Mutating a nanobody against a YlxR domain-containing protein

Target, from Alphaproteobacteria: MSRDDAREDTTVRRCLASGERAEKETLVRFVLAPDGRVVPDLAERLPGRGAWVSAWREAVDQVVANGLFARGFKTRALADADLGDTVERLLATRVMDTLSLARRAGEAVTGYEKCRAMLARGDAVLLHARDGSMDGLKKLAGVAGEQAIRLFDSTELGAPFGRGEAVHVALTPGGLADRIKTECSRLAGFRSLAVGGKEGR

Starting nanobody: QVQLVESGGGLVQAGGSLRLSCAASGSISSIFAMGWYRQAPGKQRELVAAINKGGSKYYADSVKGRFTLSRDNAKNTVYLQMNSLKPEDTAVYYCNVIPYNGYWGQGTQVTVSS

The two are predicted to dock like this:
Amino acid sequence: MSRDDAREDTTVRRCLASGERAEKETLVRFVLAPDGRVVPDLAERLPGRGAWVSAWREAVDQVVANGLFARGFKTRALADADLGDTVERLLATRVMDTLSLARRAGEAVTGYEKCRAMLARGDAVLLHARDGSMDGLKKLAGVAGEQAIRLFDSTELGAPFGRGEAVHVALTPGGLADRIKTECSRLAGFRSLAVGGKEGR
Amino acid sequence: QVQLVESGGGLVQAGGSLRLSCAASGSISSIFAMGWYRQAPGKQRELVAAINKGGSKYYADSVKGRFTLSRDNAKNTVYLQMNSLKPEDTAVYYCNVIPYNGYWGQGTQVTVSS
Repeated sequence: MSRDDAREDTTVRRCLASGERAEKETLVRFVLAPDGRVVPDLAERLPGRGAWVSAWREAVDQVVANGLFARGFKTRALADADLGDTVERLLATRVMDTLSLARRAGEAVTGYEKCRAMLARGDAVLLHARDGSMDGLKKLAGVAGEQAIRLFDSTELGAPFGRGEAVHVALTPGGLADRIKTECSRLAGFRSLAVGGKEGR
Repeated sequence: QVQLVESGGGLVQAGGSLRLSCAASGSISSIFAMGWYRQAPGKQRELVAAINKGGSKYYADSVKGRFTLSRDNAKNTVYLQMNSLKPEDTAVYYCNVIPYNGYWGQGTQVTVSS
């Protein structure tokens, strides 16, 4: 095996849908449960052979519809038709759990003025509620430069802070913020409204 | 605000090739992914291929093995290499970003004659 293949074996996997290789952080791992059902393994901690699929709802749907998990696992595999919805829910939960950890570690804040102060220190990550005002987003994005993550409703963002709603969340740079960015990058492929959605109006 | 410019369409014989380009500008650091869509007359727009920042790709079943995505990060450009074109590939091709940016461009026409 070449040196390049060895490096790719540690961080790179082949997508079951496309047949192309990509970094593990842009894919979703699946394993077979003892009863032969396909389950997502987002933490990459479950035992057994893994099958990897690009973090796209359409890719997961395609693998299910075309029976490709059986090929990937080299045995009978039963996948629910709504597996893409399950992946979306689990990814969203992982982001919220990580945000809760960041809050407890003093690395995440909510509220316009607290977020503005943190963003002014540089390199902070901004989460902005999809149902929040664009005026607030524009002001905070101007402080943070160009980046805000808009994947969650205000009720979702509020929960880690014990609040009914939160429109702005900022995180200090570090390992937890990096995990949130990585998980949000995967979640974005499951919360897209690019085809057939009403957001295009 | 992300601005997108599609190019590279044209008229080609069945079995031929075309290469589409999608150049992105503006607030591109907020983009998680870029995708190619197509719309034939009387049909809904469909996702044909997509690529995220980390290089993970999706291809519709109807184009697998014939179409290849690539990305040039230095130019903020995504390319769709379309080989072995069929009359069924005739459509206006659009690119867009994920999360969706609120508009569609004019697209680029691809016409495949038999």

The nanobody's CDR2 lies against target Trp56, between Glu20, Thr26 and Ser54 and a helix carrying Glu58, Ala59 and Gln62. CDR1 reaches target Ile149 and the helix around Ser185. Numbering is sequential along each chain, not an antibody scheme, and residues are the binder's unless assigned to the target.

All structures and effects here are computed predictions, not measurements. Each step mutates the parent sequence, the best design so far. Mutations come in groups, so none can take sole credit or blame.

1. Would S29T, Y58W, Y59H and Y100I hurt how this binder sticks? Tyr58 rests on target Trp56, Glu58, Ala59 and Gln62, which Tyr59's backbone also hydrogen-bonds. Ser29 has no stable contact, and Tyr100 hardly any. Yes, they are predicted to hurt. Trp58 hydrogen-bonds to target Glu58's backbone and Gln62, and His59 keeps the backbone bond, but Lys64 loses its bond to target Gln62. The larger ring may disturb that polar network.

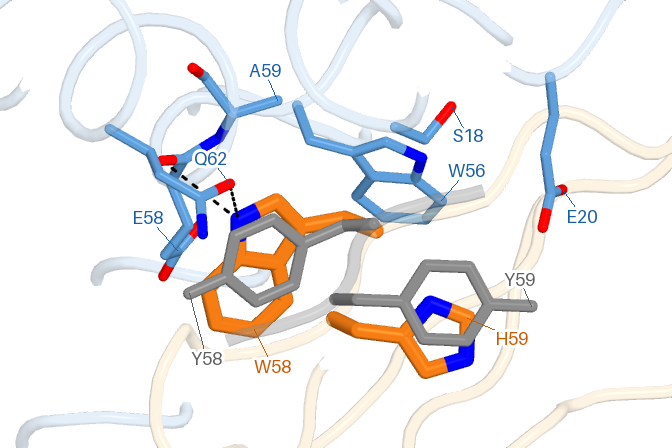
Y58W and Y59H near target Trp56, Glu58 and Gln62, with old side chains gray, new ones orange and target residues blue. In every panel, a dashed line is a polar contact in that particular model; the text counts only contacts that most of the models share.

2. How would A33V, A50L, Y58F and I98F change engagement? All four original residues touch target Trp56, and Tyr58 also lines the neighboring helix. Predicted engagement weakens. Val33 and Leu50 gain contacts, but Phe98 leaves target Trp56 for Leu151, Arg191 and Ser192. The binder shifts, breaking Lys57's salt bridge to target Glu20. Added bulk around the tryptophan may displace it.

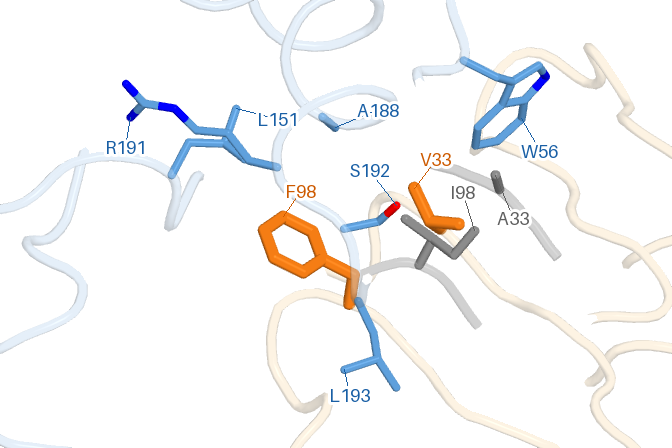
I98F and A33V with target Trp56, Leu151, Ala188 and Ser192.

3. How does the G26S, Y58G variant fare against the parent sequence? Gly26 makes no lasting contact, while Tyr58 covers target Trp56 and the adjacent helix. It fares far worse in prediction, with no reliable binding arrangement. Glycine removes the whole ring, probably leaving that surface uncovered.

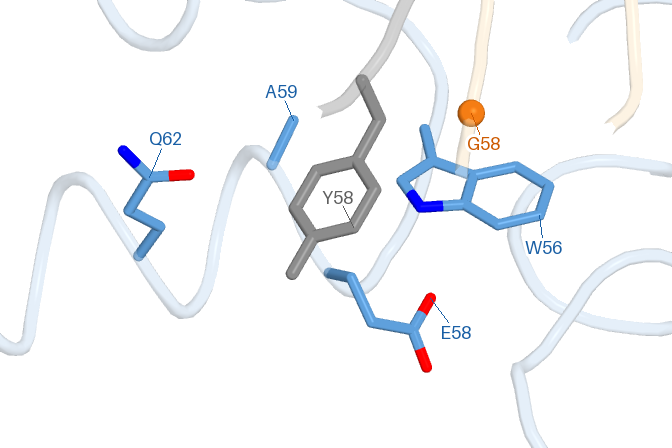
Y58G with target Trp56, Glu58, Ala59 and Gln62.

4. If you order the S27Y, S56V variant, should you expect better or worse binding? Ser27 grazes target Glu146, and Ser56 hydrogen-bonds to target Ser54 and Thr26's backbone. Worse; predicted binding drops. Tyr27 settles against target Glu146, but Val56 has no hydroxyl to make either bond, and Lys57's salt bridge disappears. Those polar losses probably outweigh the gain.

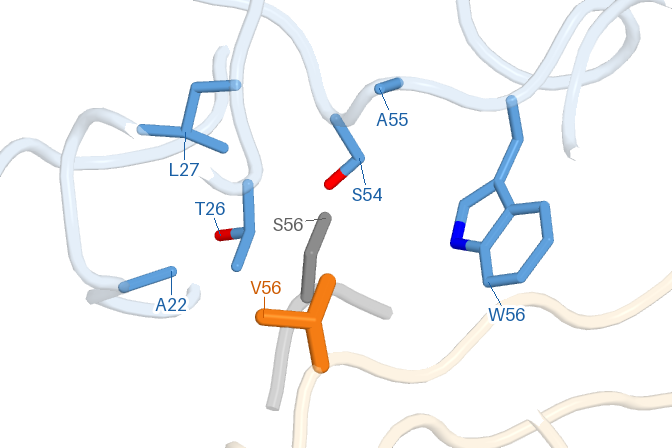
S56V with target Thr26, Ser54 and Trp56.

5. Does the G26S, N52P, Y59I, I98V variant show enhanced affinity? Asn52 touches target Thr26, Tyr59's backbone bonds to target Gln62, and Ile98 meets target Trp56. Gly26 has no stable partner. No, predicted affinity is diminished. Val98 keeps its contact, but Pro52 leaves target Thr26 and Ile59 loses the backbone bond, suggesting that CDR2 sits less snugly.

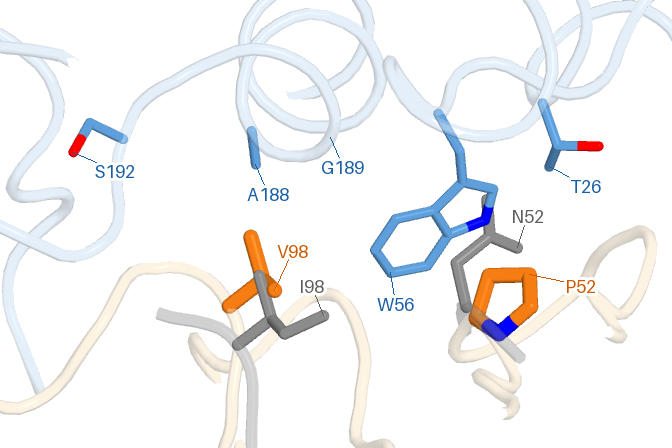
I98V and N52P with target Thr26, Trp56 and Ala188.

6. Would S29R, K57Y, Y58Q and Y100R hurt binding? Lys57 pairs with target Glu20 and bonds through its backbone to target Ser54. Tyr58 covers target Trp56, while Ser29 and Tyr100 touch little. Yes, they are predicted to hurt badly, and the binder finds no dependable position. Losing a positive charge and the aromatic ring beside it is a plausible cause.

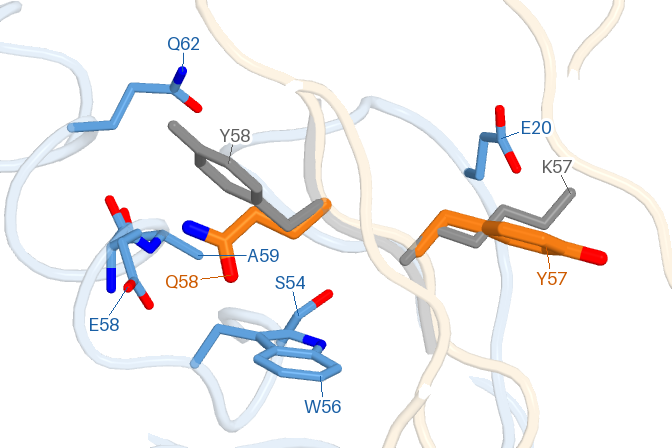
Y58Q and K57Y, laid onto the parent's pose, with target Glu20, Trp56 and Gln62.

7. How would A33L, S56G, Y59R and I98V change engagement? Ala33 and Ile98 touch target Trp56, Ser56 bonds to target Thr26 and Ser54, and Tyr59's backbone bonds to target Gln62. Predicted engagement weakens sharply, leaving no trustworthy complex to inspect. Leucine may crowd the tryptophan, while glycine gives up the serine hydroxyl.

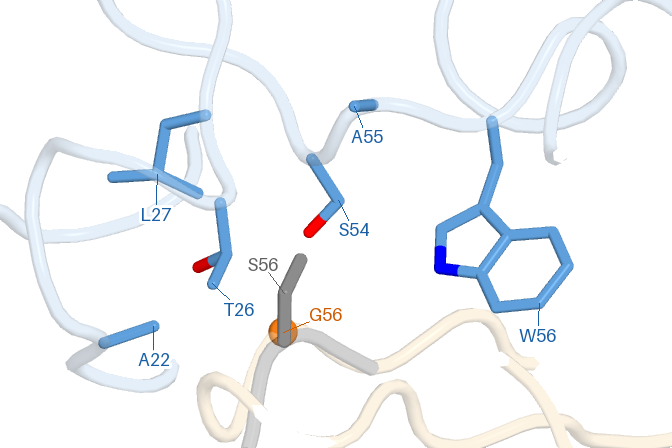
S56G, laid onto the parent's pose, with target Thr26, Ser54 and Trp56.

8. How does the S30N, I98L variant fare against the parent sequence? Ser30 brushes target Glu146, and Ile98 leans on target Trp56. It fares better in prediction and becomes the parent sequence. Asn30 hydrogen-bonds to target Gln147's backbone and touches Ile149. Leu98 spans target Trp56, Ala188 and Ser192, although Ser56 loses its bond to target Ser54. The longer amide and leucine's different branching may each improve reach with little added bulk.

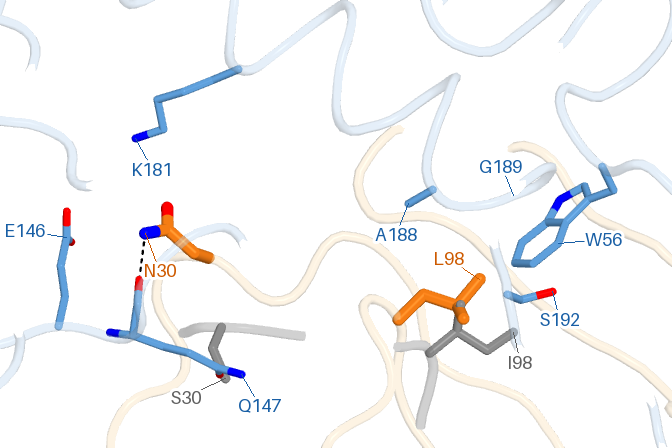
I98L and S30N with target Trp56, Gln147, Ala188 and Ser192.

9. Should an order for the F32L, Y100W, N101E, G102N variant be expected to give a better or worse binder? Phe32 lies against target Ile149, Cys184 and Ser185, and Tyr100 against target Leu193. Asn101 skims target Gln147, and Gly102 has no stable contact. Better; predicted binding improves, and all four join the parent sequence. The binder shifts, and Leu32 meets target Ile149, Lys181 and Ser185, adding a backbone bond to the last. Trp100 covers target Glu146 and Gln147 and bonds to Glu146's backbone, while Glu101 touches target Ser192. Framework Tyr37 reaches target Leu193 and Val195. This broader fit apparently outweighs Asn30's lost hydrogen bond.

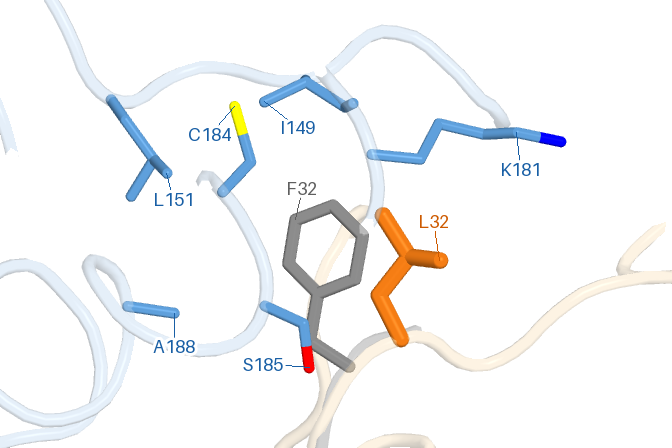
F32L with target Ile149, Lys181, Cys184 and Ser185.

10. Does the A33S, W100Y, E101N, N102G variant show enhanced affinity? Ala33 touches target Trp56, Trp100 holds target Glu146 and Gln147, Glu101 meets target Ser192, and Asn102 grazes target Arg150. No, predicted affinity is greatly diminished. Ser33 keeps its contact, but the restored CDR3 residues scarcely reach the target, and Leu32 loses target Ile149, Lys181 and its backbone bond. Leu32's fit may depend on CDR3, though a polar residue at 33 could also contribute.

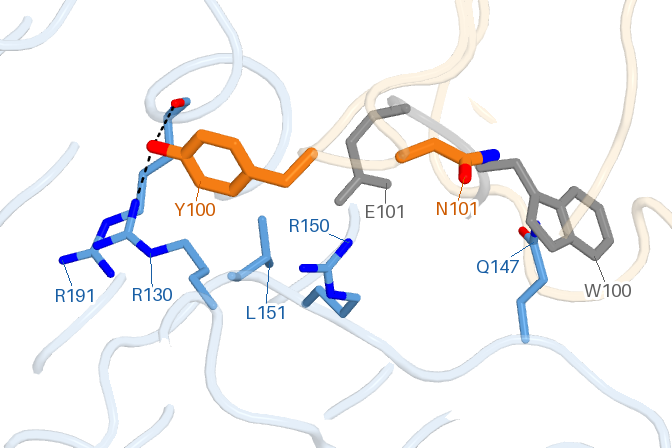
W100Y and E101N, with the old binder laid onto the new pose, near target Gln147, Arg150 and Leu151.

11. Would N30S and A33I hurt binding? Asn30 now only brushes target Lys181, while Ala33 sits against target Trp56. Yes, they are predicted to hurt severely, and no credible complex emerges. Since Asn30 touches so little, crowding by the branched isoleucine seems the likelier cause.

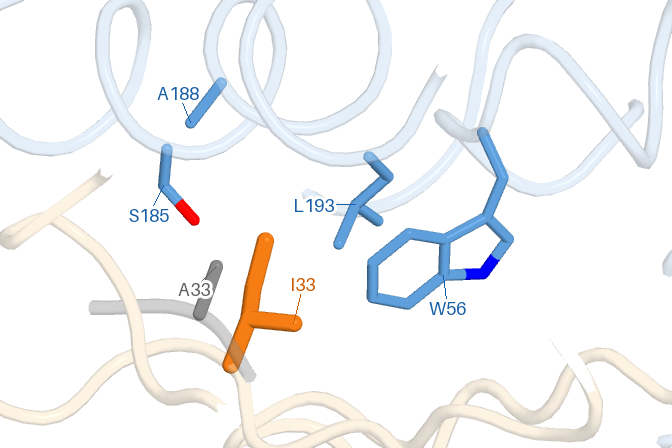
A33I with target Trp56, Ser185, Ala188 and Leu193.

12. How would S27R and Y58H change engagement? Ser27 skims target Gln147, and Tyr58 rests on target Trp56, Glu58 and Ala59. Predicted engagement weakens greatly. His58 keeps the same neighbors, and Arg27 bonds to target Gly145's backbone, but the binder moves and Leu32 loses target Ile149, Lys181 and its bond to Ser185. The contacts do not reveal which mutation drives the shift.

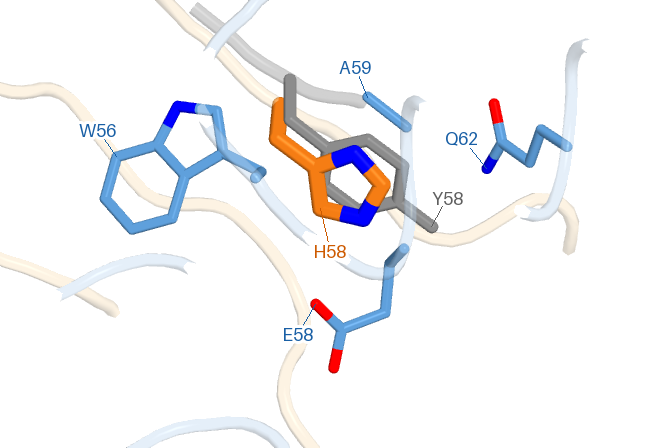
Y58H with target Trp56, Glu58, Ala59 and Gln62.

13. How does the S29N, S56T, Y58R, Y103F variant fare against the parent sequence? Ser56 bonds to target Thr26's backbone, and Tyr58 covers target Trp56. Ser29 and Tyr103 only graze target Gln147 and Met134, respectively. It fares far worse in prediction, with no convincing placement. Flexible arginine may substitute poorly for a flat ring, and threonine's extra methyl may interfere despite the retained hydroxyl.

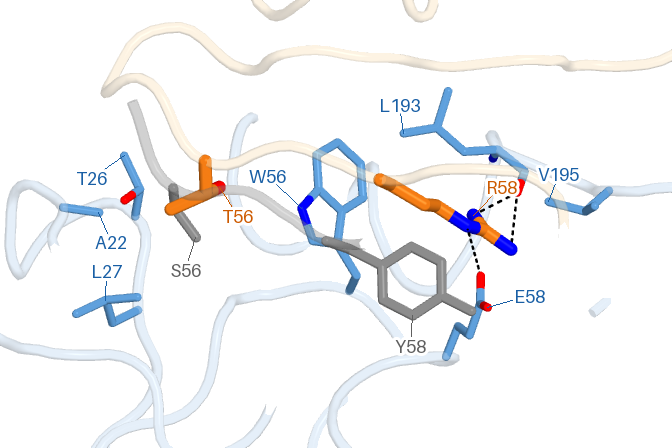
S56T and Y58R with target Thr26, Trp56 and Glu58.

14. If you order the A33I, G54L variant, should you expect better or worse binding? Ala33 contacts target Trp56, and Gly54 lightly touches target Glu23 and Thr26. Much worse; predicted binding drops steeply. Ile33 adds target Ala188 and Leu193, and Leu54 meets target Glu25, Thr26 and Ser185. Yet the binder shifts, and Leu32 again loses target Ile149, Lys181 and its backbone bond. The larger side chains probably gain contacts by displacing a better fit.

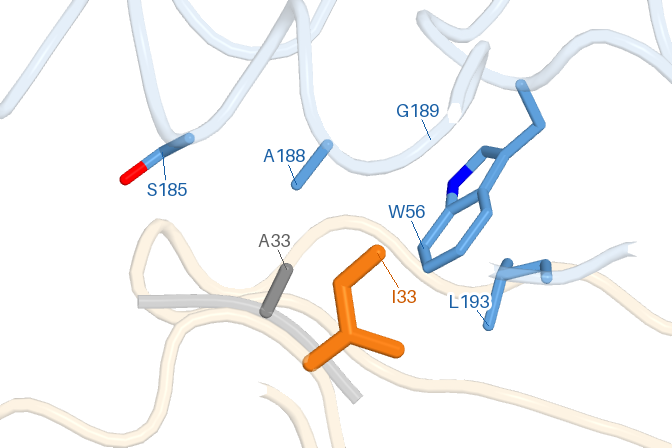
A33I with target Trp56, Ser185, Ala188 and Leu193.

15. Does the I28F, Y58G, Y59F, V97P variant show enhanced affinity? Tyr58 covers target Trp56, Glu58 and Ala59, and Tyr59's backbone bonds to target Gln62. Val97 brushes target Leu193, and Ile28 has no stable partner. No, predicted affinity is greatly diminished. Gly58 and Phe59 hardly reach the target, and as the binder moves, Ala33 leaves target Trp56 and Tyr37 loses its bond to target Leu193. The missing ring is a likely cause, though proline could also distort CDR3.

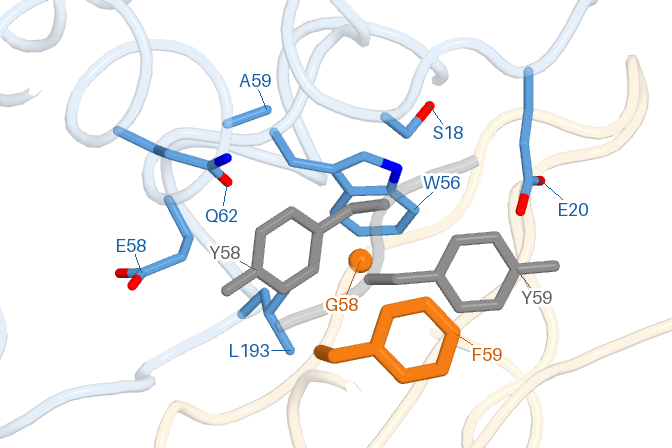
Y58G and Y59F with target Trp56, Glu58, Gln62 and Leu193.

The best design comes from step 9 and carries S30N, F32L, I98L, Y100W, N101E and G102N. It is predicted to bind far better than the starting nanobody, with a confidently modelled interface.

Final sequence: QVQLVESGGGLVQAGGSLRLSCAASGSISNILAMGWYRQAPGKQRELVAAINKGGSKYYADSVKGRFTLSRDNAKNTVYLQMNSLKPEDTAVYYCNVLPWENYWGQGTQVTVSS

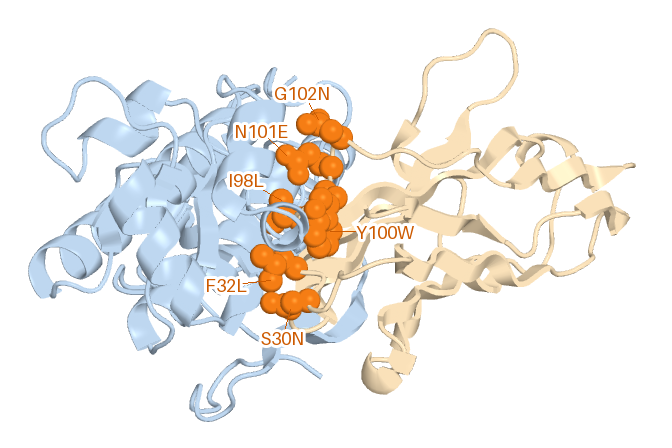
The final complex, with the target pale blue, the binder pale orange and side chains that differ from the start as orange spheres.

The predictions favor surrounding target Trp56 with small Ala33 and Ala50 and aromatic Tyr58. Every variant replacing Ala33 or Tyr58 fares worse, though always alongside other mutations. Polar contacts frame this center: Asn52 and Ser56 bond to target Thr26's backbone, positive Lys57 pairs with target Glu20, and Asp61, Lys64 and Tyr59's backbone hold target Gln62.

Across the rest of the site, the predictions favor leucine at 32 against target Ile149, Lys181 and Ser185, and at 98 against target Leu151, Cys184 and Ala188. They also favor a broad tryptophan at 100 over target Glu146 and Gln147, with Glu101 beside target Ser192 and Tyr37 bonding to target Leu193's backbone. They argue against adding bulk around target Trp56, removing Tyr58's ring, replacing Ser56 or Lys57, and gaining contacts at the cost of unseating Leu32.